# Nanobody variants against a bacterial tRNA-binding protein

Target, a bacterial tRNA-binding protein: MENSNNNTLTWDDFMKVEMRVGTIIQAEEFKEVRNPAYKLVVDFGEEIGMRKTSAQITKLYTAEELIGKQVIAVVNFPPKQIANIMSECLVMGAVEGKEVTLMSLDKPVKNGLRIG

Starting nanobody: QLQLVESGGGLVQAGGSLRLSCTASGSVERMGWFRQGPGKEREFVAVILVFDGRTYYVDSVKGRFTISRDNAKNTLYLQMNSLKSEDTAVYYCAAFPKVNGREYTYWGKGTRVTVSS

Here is the predicted structure of the unmutated complex.
Amino acid sequence: MENSNNNTLTWDDFMKVEMRVGTIIQAEEFKEVRNPAYKLVVDFGEEIGMRKTSAQITKLYTAEELIGKQVIAVVNFPPKQIANIMSECLVMGAVEGKEVTLMSLDKPVKNGLRIG
Amino acid sequence: QLQLVESGGGLVQAGGSLRLSCTASGSVERMGWFRQGPGKEREFVAVILVFDGRTYYVDSVKGRFTISRDNAKNTLYLQMNSLKSEDTAVYYCAAFPKVNGREYTYWGKGTRVTVSS
């Protein structure tokens, strides 16, 4: 059955979102924004390098426990100014109100691997 | 229950060296060192990922400090060279085991490092 559905995804469209594995190497309180957040630096390996971002993940995580944690992030958004930083990726998580649970990998892997 | 036992702190003159140790009671994939200086918040120093041996350092210690791990002994080390007065702090070993898919944070009691000028 051919089904025309406005939620139907093509493979090409899925591949436009570039998600990569990275490791959080810096996390600190983002005092310049209204909503509680951390400023993060994420290492995506040699090809992509390090990227800055922010994430509203202060409810479930301390800054210390984030250091060295692997995450999944979208890396191909245009850079966006957020207060005093240029955000260069979007760290992925499951959102329930103000609680954000980070997407992570079951086992550690190399930074920079593509999610697909 | 994971237990962390630190040692190796002390008094040292600027330019000197110290080696900190932390023995864990079980195997943990991610371990690191943090420190808290007088009147300051606790800050990240170094972390090691056991999977591939990757290490990360705060910029102020790069080239002077080396984190390492003896997997057979479950022992984490921090070799601190070219010490400066600003390195004076209580140094904490940390580990982040996963239990049932959730990460927990375990801290040692800390070991004091004092760098005299």

The site combined two stretches of the target. One ran from the acidic helix residues Glu64 and Glu65 through Ile67 to the strand residues Gly68, Lys69 and Gln70. The other was a loop from Leu105 to Asn111. Target strand residues Thr23, Ile25 and Asp43 completed the surface. Both chains are numbered sequentially, without an antibody numbering scheme.

All structures were computed, and each mutation's effect was inferred from how a prediction rated the interface, not from measurement. Each design was built on and compared with the baseline, the best sequence up to that point.

## Arginine 54 to serine, phenylalanine 96 to tyrosine, proline 97 to glutamine, threonine 105 to serine

This design scored above the starting nanobody, and all four mutations entered the baseline. Binder Phe96 had rested against target Glu64 and Glu65. Tyrosine, which adds a hydroxyl, kept the Glu65 contact and hydrogen-bonded to the Glu64 backbone.

Binder position 54 gave up hydrogen bonds to target Thr23, Asn111 and the Val109 backbone. Binder position 105 lost a glancing contact with target Glu65, binder Glu29 left target Pro108, and binder position 97 had no lasting contact before or after. The new hydrogen bond may have helped, but the gain could not be assigned to one mutation.

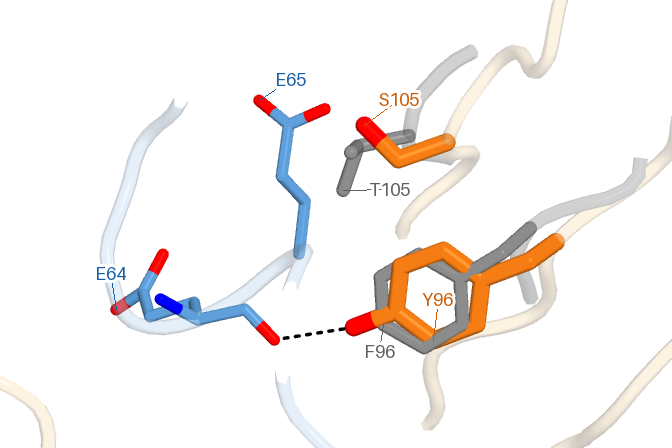
Phenylalanine 96 to tyrosine and threonine 105 to serine near target Glu64 and Glu65, with old side chains gray, new ones orange and target residues blue. Each close-up shows one of several predicted models, with close polar atoms joined by dashes; the text goes by what most predictions agree on, which may be fewer bonds.

## Valine 28 to alanine, aspartate 52 to asparagine, threonine 55 to alanine, glutamine 97 to arginine

The combination ranked worse and was dropped. None of these binder positions engaged the target consistently in either form, so the contacts did not explain the decline.

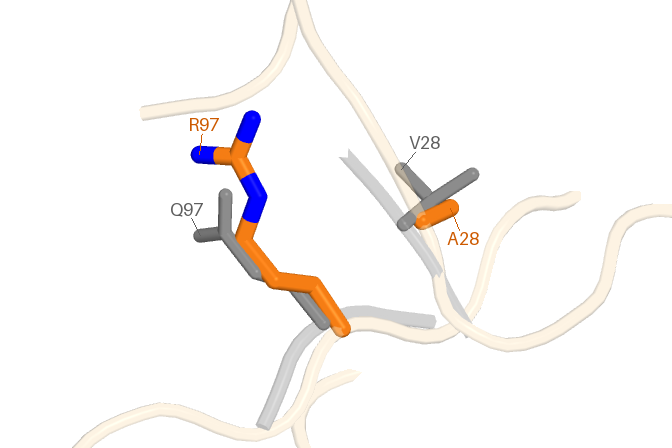
Valine 28 to alanine and glutamine 97 to arginine, with no target residue near enough to draw.

## Arginine 30 to tyrosine, threonine 55 to alanine, tyrosine 96 to lysine, valine 99 to isoleucine

These mutations scored far below the baseline, and the nanobody could not be placed reliably on the target. Binder Arg30 had hydrogen-bonded to the backbone of target Glu65 and Ile67 while lying against Gly68 and Lys69. Arginine can donate to several carbonyls at once, which a tyrosine hydroxyl cannot readily match. Removing binder Tyr96 may also have mattered, whereas binder Thr55 and Val99 had no stable contacts to lose.

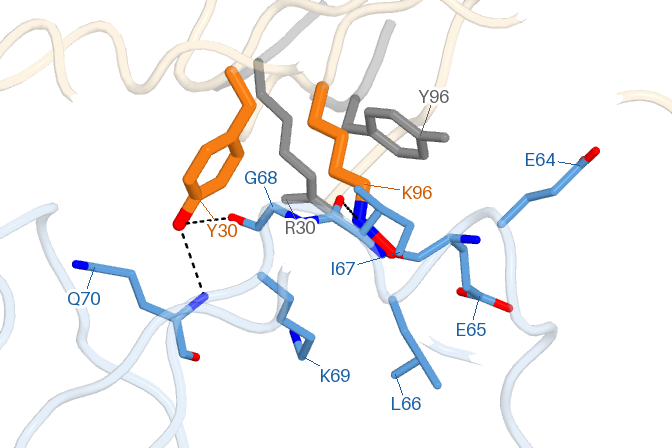
Arginine 30 to tyrosine and tyrosine 96 to lysine beside target Glu64 through Gln70.

## Arginine 30 to glutamine, valine 47 to leucine, tyrosine 96 to isoleucine, lysine 98 to arginine

The design ranked far worse and gave no dependable model of the complex. All four binder residues had met the target, including Val47 at target Ile67 and Lys98 through a hydrogen bond to the target Leu105 backbone. Glutamine lacks arginine's reach and charge, while the mutations at 47 and 98 kept the chemistry but altered the shape. Any of the four could have contributed.

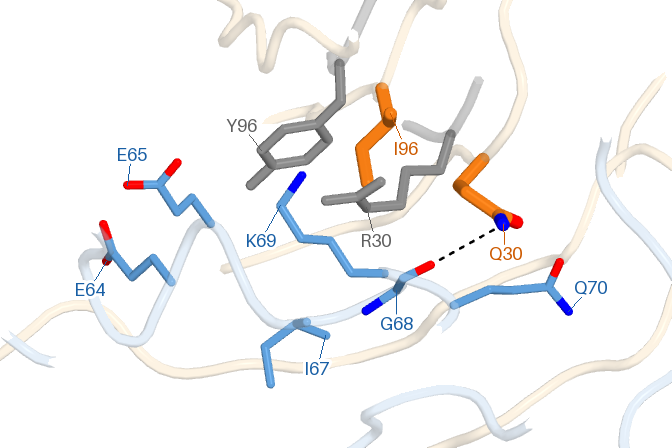
Arginine 30 to glutamine and tyrosine 96 to isoleucine near target Glu64, Glu65 and Ile67 through Gln70.

## Tyrosine 56 to phenylalanine, tyrosine 96 to arginine

This pair scored far below the baseline, leaving the binding geometry uncertain. Binder Tyr56 had covered target Thr23, Ile25 and Asp43 and hydrogen-bonded to Asp43. Phenylalanine retains the ring but has no donor for that carboxylate. Arginine at binder position 96 might have seemed a match for the nearby target glutamates, but no benefit was apparent, and the two effects could not be separated.

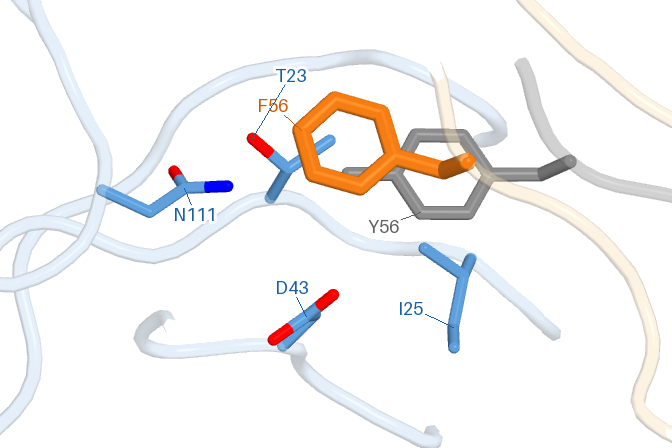
Tyrosine 56 to phenylalanine among target Thr23, Ile25, Asp43 and Asn111.

## Arginine 30 to leucine, valine 47 to threonine, tyrosine 56 to phenylalanine, lysine 98 to threonine

Together these ranked far worse, with no trustworthy arrangement of the chains. The mutations removed or shortened the binder's donors to three parts of the target: the Glu65 and Ile67 backbone, Asp43 and the Leu105 backbone. Binder Thr47 also introduced a hydroxyl where valine had met the nonpolar target Ile67. The combined loss of hydrogen bonds was a plausible cause.

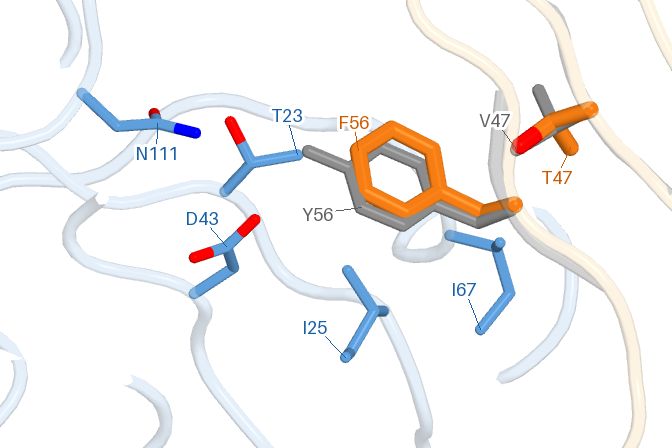
Tyrosine 56 to phenylalanine and valine 47 to threonine, laid onto the baseline pose, with target Thr23, Ile25, Asp43, Ile67 and Asn111.

## Tyrosine 56 to tryptophan

Tryptophan at binder position 56 scored below the baseline and was not kept. It still lay against target Thr23, Ile25 and Asp43 and still hydrogen-bonded to Asp43, while binder Arg30 gained a packing contact with target Ile67. The contacts therefore did not account for the decline, although the larger indole may have fitted less well than the tyrosine ring.

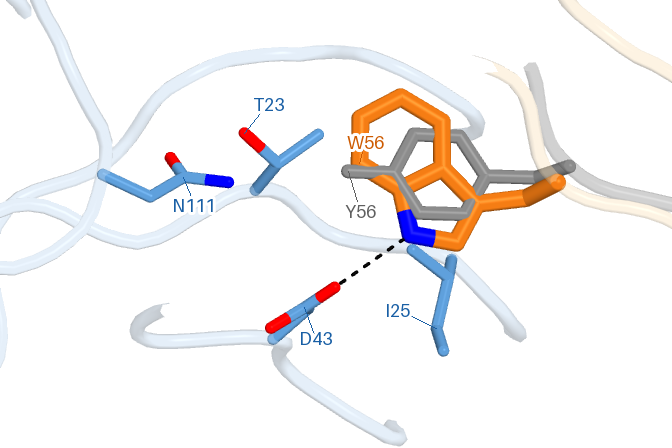
Tyrosine 56 to tryptophan beside target Thr23, Ile25, Asp43 and Asn111.

## Tyrosine 56 to tryptophan, lysine 98 to leucine

The double mutant ranked far worse than the baseline. Tryptophan alone had preserved a defined complex, but this design did not, which implicated the mutation at binder position 98. Leucine has no side-chain amine and could not have supplied lysine's hydrogen bond to the target Leu105 backbone.

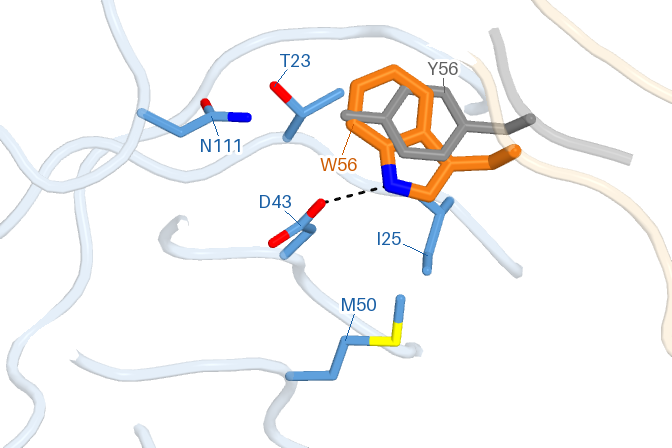
Tyrosine 56 to tryptophan with target Thr23, Ile25, Asp43, Met50 and Asn111.

## Phenylalanine 51 to isoleucine

On its own, isoleucine at binder position 51 put the design far below the baseline, and its placement became unreliable. Binder Phe51 had lain against target Pro108 and Val109. Flat aromatic faces often stack well on proline, and the result suggested that a smaller, branched hydrophobic side chain was no substitute.

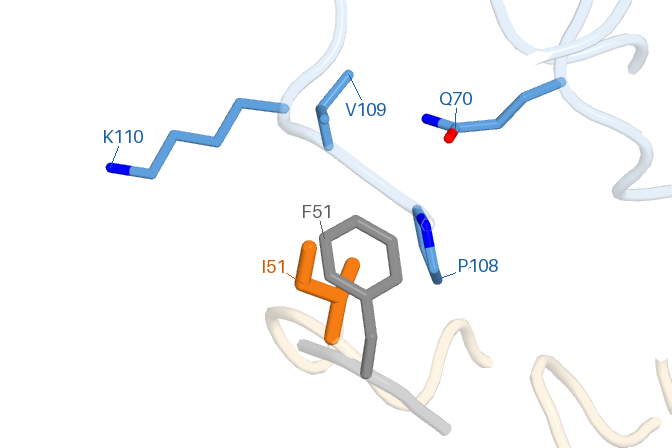
Phenylalanine 51 to isoleucine near target Gln70, Pro108, Val109 and Lys110.

## Arginine 30 to glutamine, phenylalanine 51 to tyrosine

This design ranked far worse and yielded no credible complex. Tyrosine preserved the ring at binder position 51 but added a hydroxyl near the nonpolar target Pro108 and Val109. Binder Gln30 probably could not reproduce arginine's hydrogen bonds to the target backbone. Because the mutations came together, tolerance for tyrosine remained unknown.

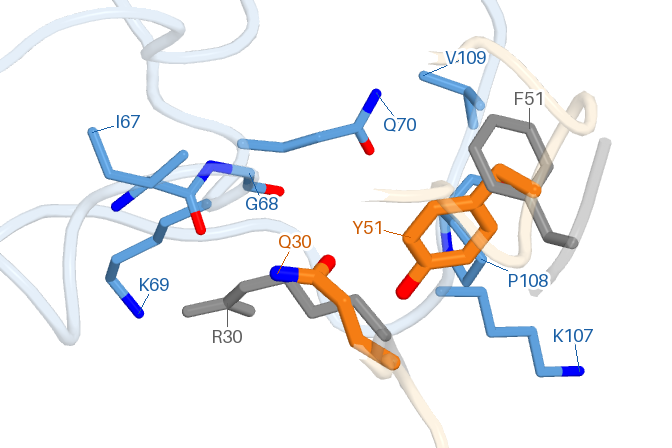
Phenylalanine 51 to tyrosine and arginine 30 to glutamine, overlaid on the baseline pose, with target Ile67 through Gln70 and Lys107 through Val109.

## Leucine 49 to isoleucine

Isoleucine at binder position 49 scored about level with the baseline, and leucine was retained. Both residues sat against target Gly68. Glycine leaves the backbone exposed, and either isomer apparently covered it adequately.

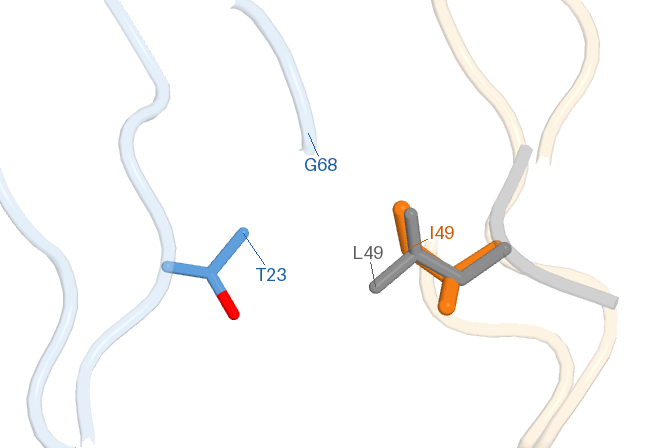
Leucine 49 to isoleucine beside target Thr23 and Gly68.

## Arginine 30 to serine, tyrosine 96 to asparagine

The pair scored far below the baseline, and the prediction did not settle on an orientation. Both replacements can form hydrogen bonds, but both are much shorter than the originals. They probably fell short of the target backbone at Glu64, Glu65 and Ile67, although the share of each mutation was unresolved.

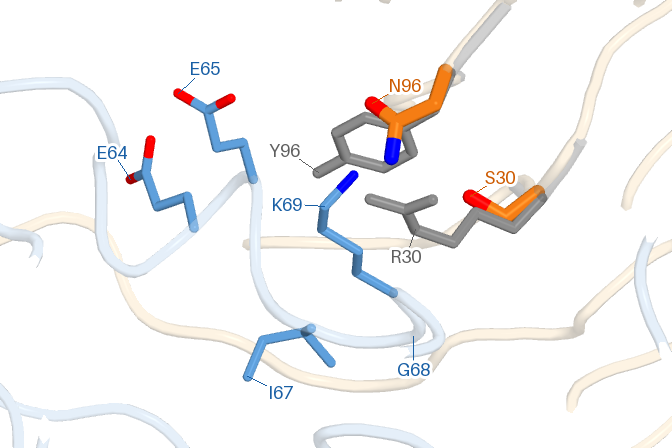
Arginine 30 to serine and tyrosine 96 to asparagine, placed on the baseline pose, near target Glu64, Glu65 and Ile67 through Lys69.

## Lysine 98 to tyrosine

With tyrosine at binder position 98, the design ranked far worse and could not be positioned with confidence. Lysine had hydrogen-bonded to the target Leu105 backbone, next to the acidic Asp106. Together with the leucine result, this suggested that the target loop favored a flexible, positively charged donor over either a nonpolar chain or a rigid ring bearing a hydroxyl.

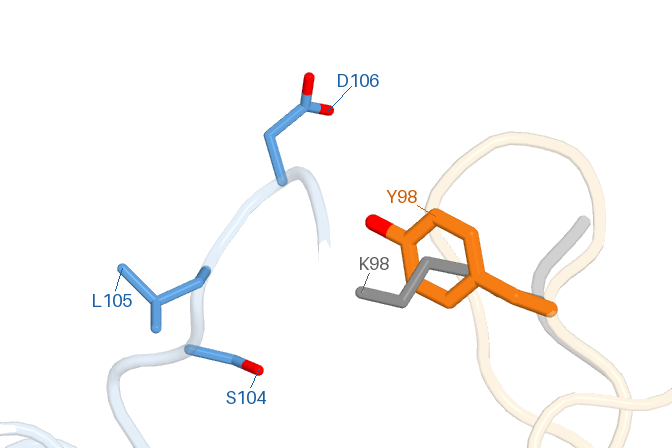
Lysine 98 to tyrosine beside target Ser104, Leu105 and Asp106.

## Leucine 49 to isoleucine, phenylalanine 51 to histidine, tyrosine 56 to aspartate, tyrosine 96 to tryptophan

The four mutations scored far below the baseline and left the interface undefined. Binder Ile49 had been neutral alone, so the other three were likelier causes. Binder Asp56 replaced a ring with a negative charge near target Asp43, binder His51 offered a more polar face to target Pro108, and binder Trp96 added bulk near the target helix.

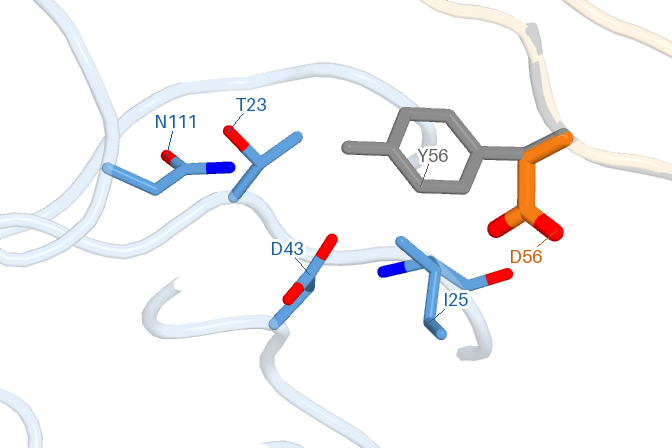
Tyrosine 56 to aspartate, laid onto the baseline pose, among target Thr23, Ile25, Asp43 and Asn111.

## Tyrosine 96 to threonine, serine 105 to threonine

This design ranked better, and both mutations were carried forward. Binder Thr96 made no persistent target contact, giving up tyrosine's interactions with target Glu64 and Glu65. Binder Thr105, the starting residue restored, again brushed target Glu65. Elsewhere, binder Lys98 gained a second backbone hydrogen bond, to target Asp106.

Direct contact from binder position 96 was therefore dispensable. The pair may have let the binder loop carrying Lys98 settle more favorably, but neither mutation was tested alone.

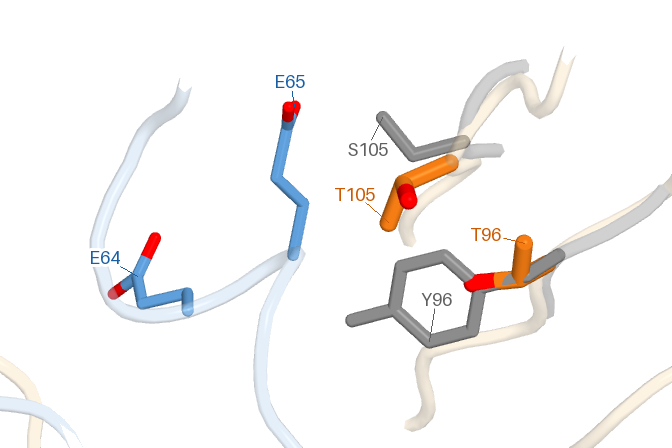
Tyrosine 96 to threonine and serine 105 to threonine near target Glu64 and Glu65.

## Arginine 30 to leucine, tyrosine 56 to valine

Against the new baseline, this pair ranked far worse and produced no reliable complex. In that baseline, binder Tyr56 hydrogen-bonded to both Asp43 and Asn111 of the target, and binder Arg30 still held the target Glu65 and Ile67 backbone. Two aliphatic side chains could supply none of these bonds, which probably accounted for the drop.

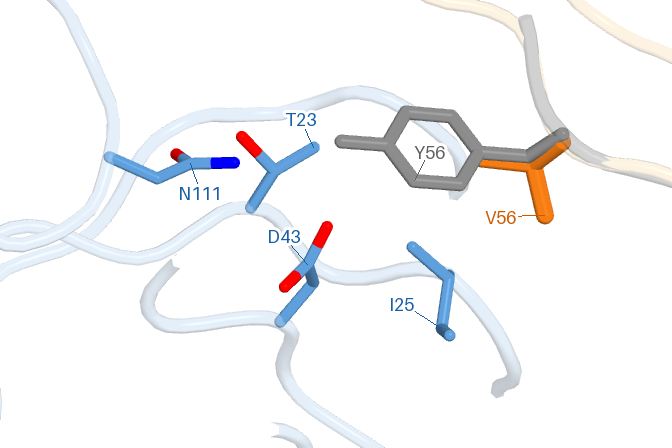
Tyrosine 56 to valine, overlaid on the baseline pose, with target Thr23, Ile25, Asp43 and Asn111.

## Arginine 30 to glutamate, phenylalanine 51 to valine, tyrosine 56 to leucine, lysine 98 to arginine

The design scored far below the baseline, and its orientation on the target was uncertain. Binder Glu30 put a negative acceptor where the target backbone had received hydrogen bonds, and binder positions 51 and 56 both lost their rings. Binder Arg98 kept the positive charge that had faced target Leu105 and Asp106, but it could not be judged amid the other mutations.

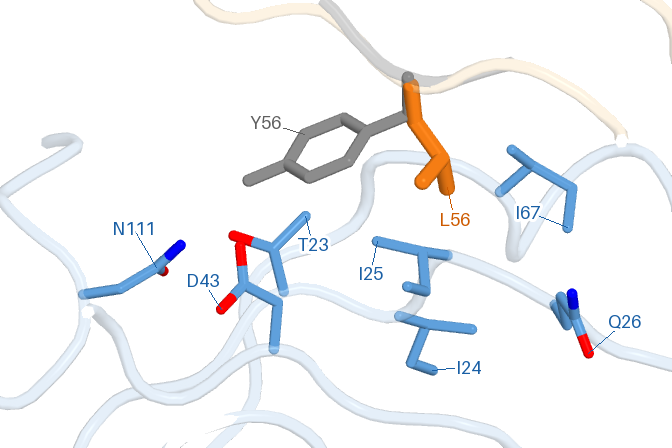
Tyrosine 56 to leucine, placed on the baseline pose, near target Thr23 through Gln26, Asp43, Ile67 and Asn111.

## Valine 47 to isoleucine

Isoleucine at binder position 47 scored above the baseline and was kept. Like valine, it rested against target Ile67, while binder Tyr56 lost its contact with target Thr23. The extra carbon may have filled the space beside target Ile67 more completely, although the residue gained no new partner to confirm this.

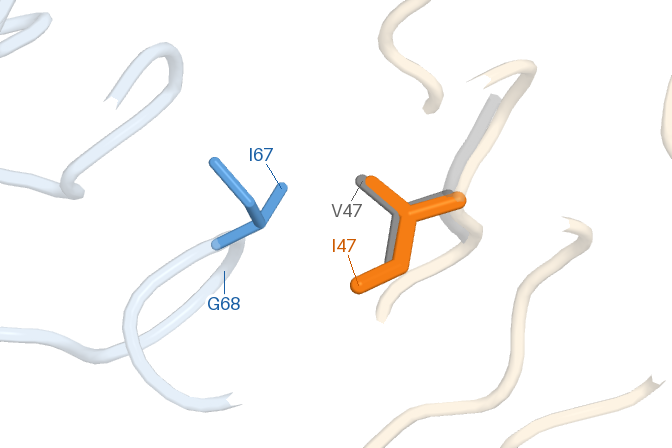
Valine 47 to isoleucine beside target Ile67 and Gly68.

## The final design and what the target favored

The design carrying Ile47 ranked best overall: QLQLVESGGGLVQAGGSLRLSCTASGSVERMGWFRQGPGKEREFVAIILVFDGSTYYVDSVKGRFTISRDNAKNTLYLQMNSLKSEDTAVYYCAATQKVNGREYTYWGKGTRVTVSS

It scored far above the starting nanobody and had a confidently predicted interface. Its net mutations were valine 47 to isoleucine, arginine 54 to serine, phenylalanine 96 to threonine and proline 97 to glutamine.

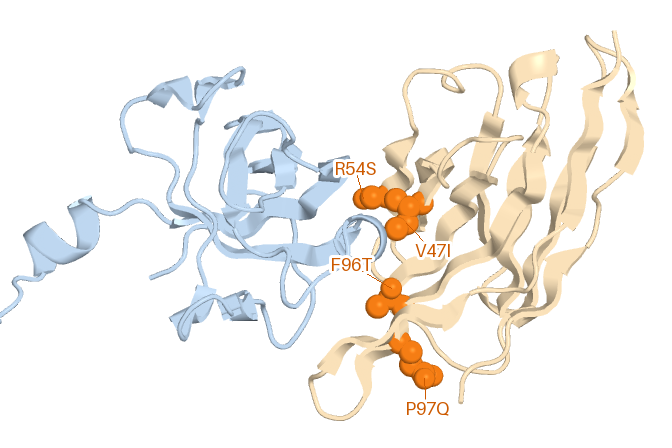
The final complex, with the target pale blue, the binder pale orange and side chains differing from the start as orange spheres.

The predictions favored long, positively charged donors directed at the target backbone: binder Arg30 for target Glu65 and Ile67, and binder Lys98 for target Leu105 and Asp106. A single mutation supported the role of Lys98. Every design lacking Arg30 ranked far worse, but each also carried other mutations. In the final model, salt bridges also joined binder Arg42 to target Glu64 and binder Glu103 to target Lys69.

Two binder rings were also favored: Phe51 against target Pro108 and Val109, and Tyr56 against target Ile25, with hydrogen bonds to target Asp43 and Asn111. Nonpolar binder residues covered the rest, with Phe44 and Ile47 on target Ile67, leucine or isoleucine at position 49 on target Gly68, and Phe34 and Trp107 on target Glu64. A small threonine sufficed at binder position 96.

The predictions argued against replacing binder Arg30, putting leucine or tyrosine at 98, removing the ring at 51 or enlarging the ring at 56. Designs that removed the donor at binder position 56 also fared poorly, though that loss was never tested alone.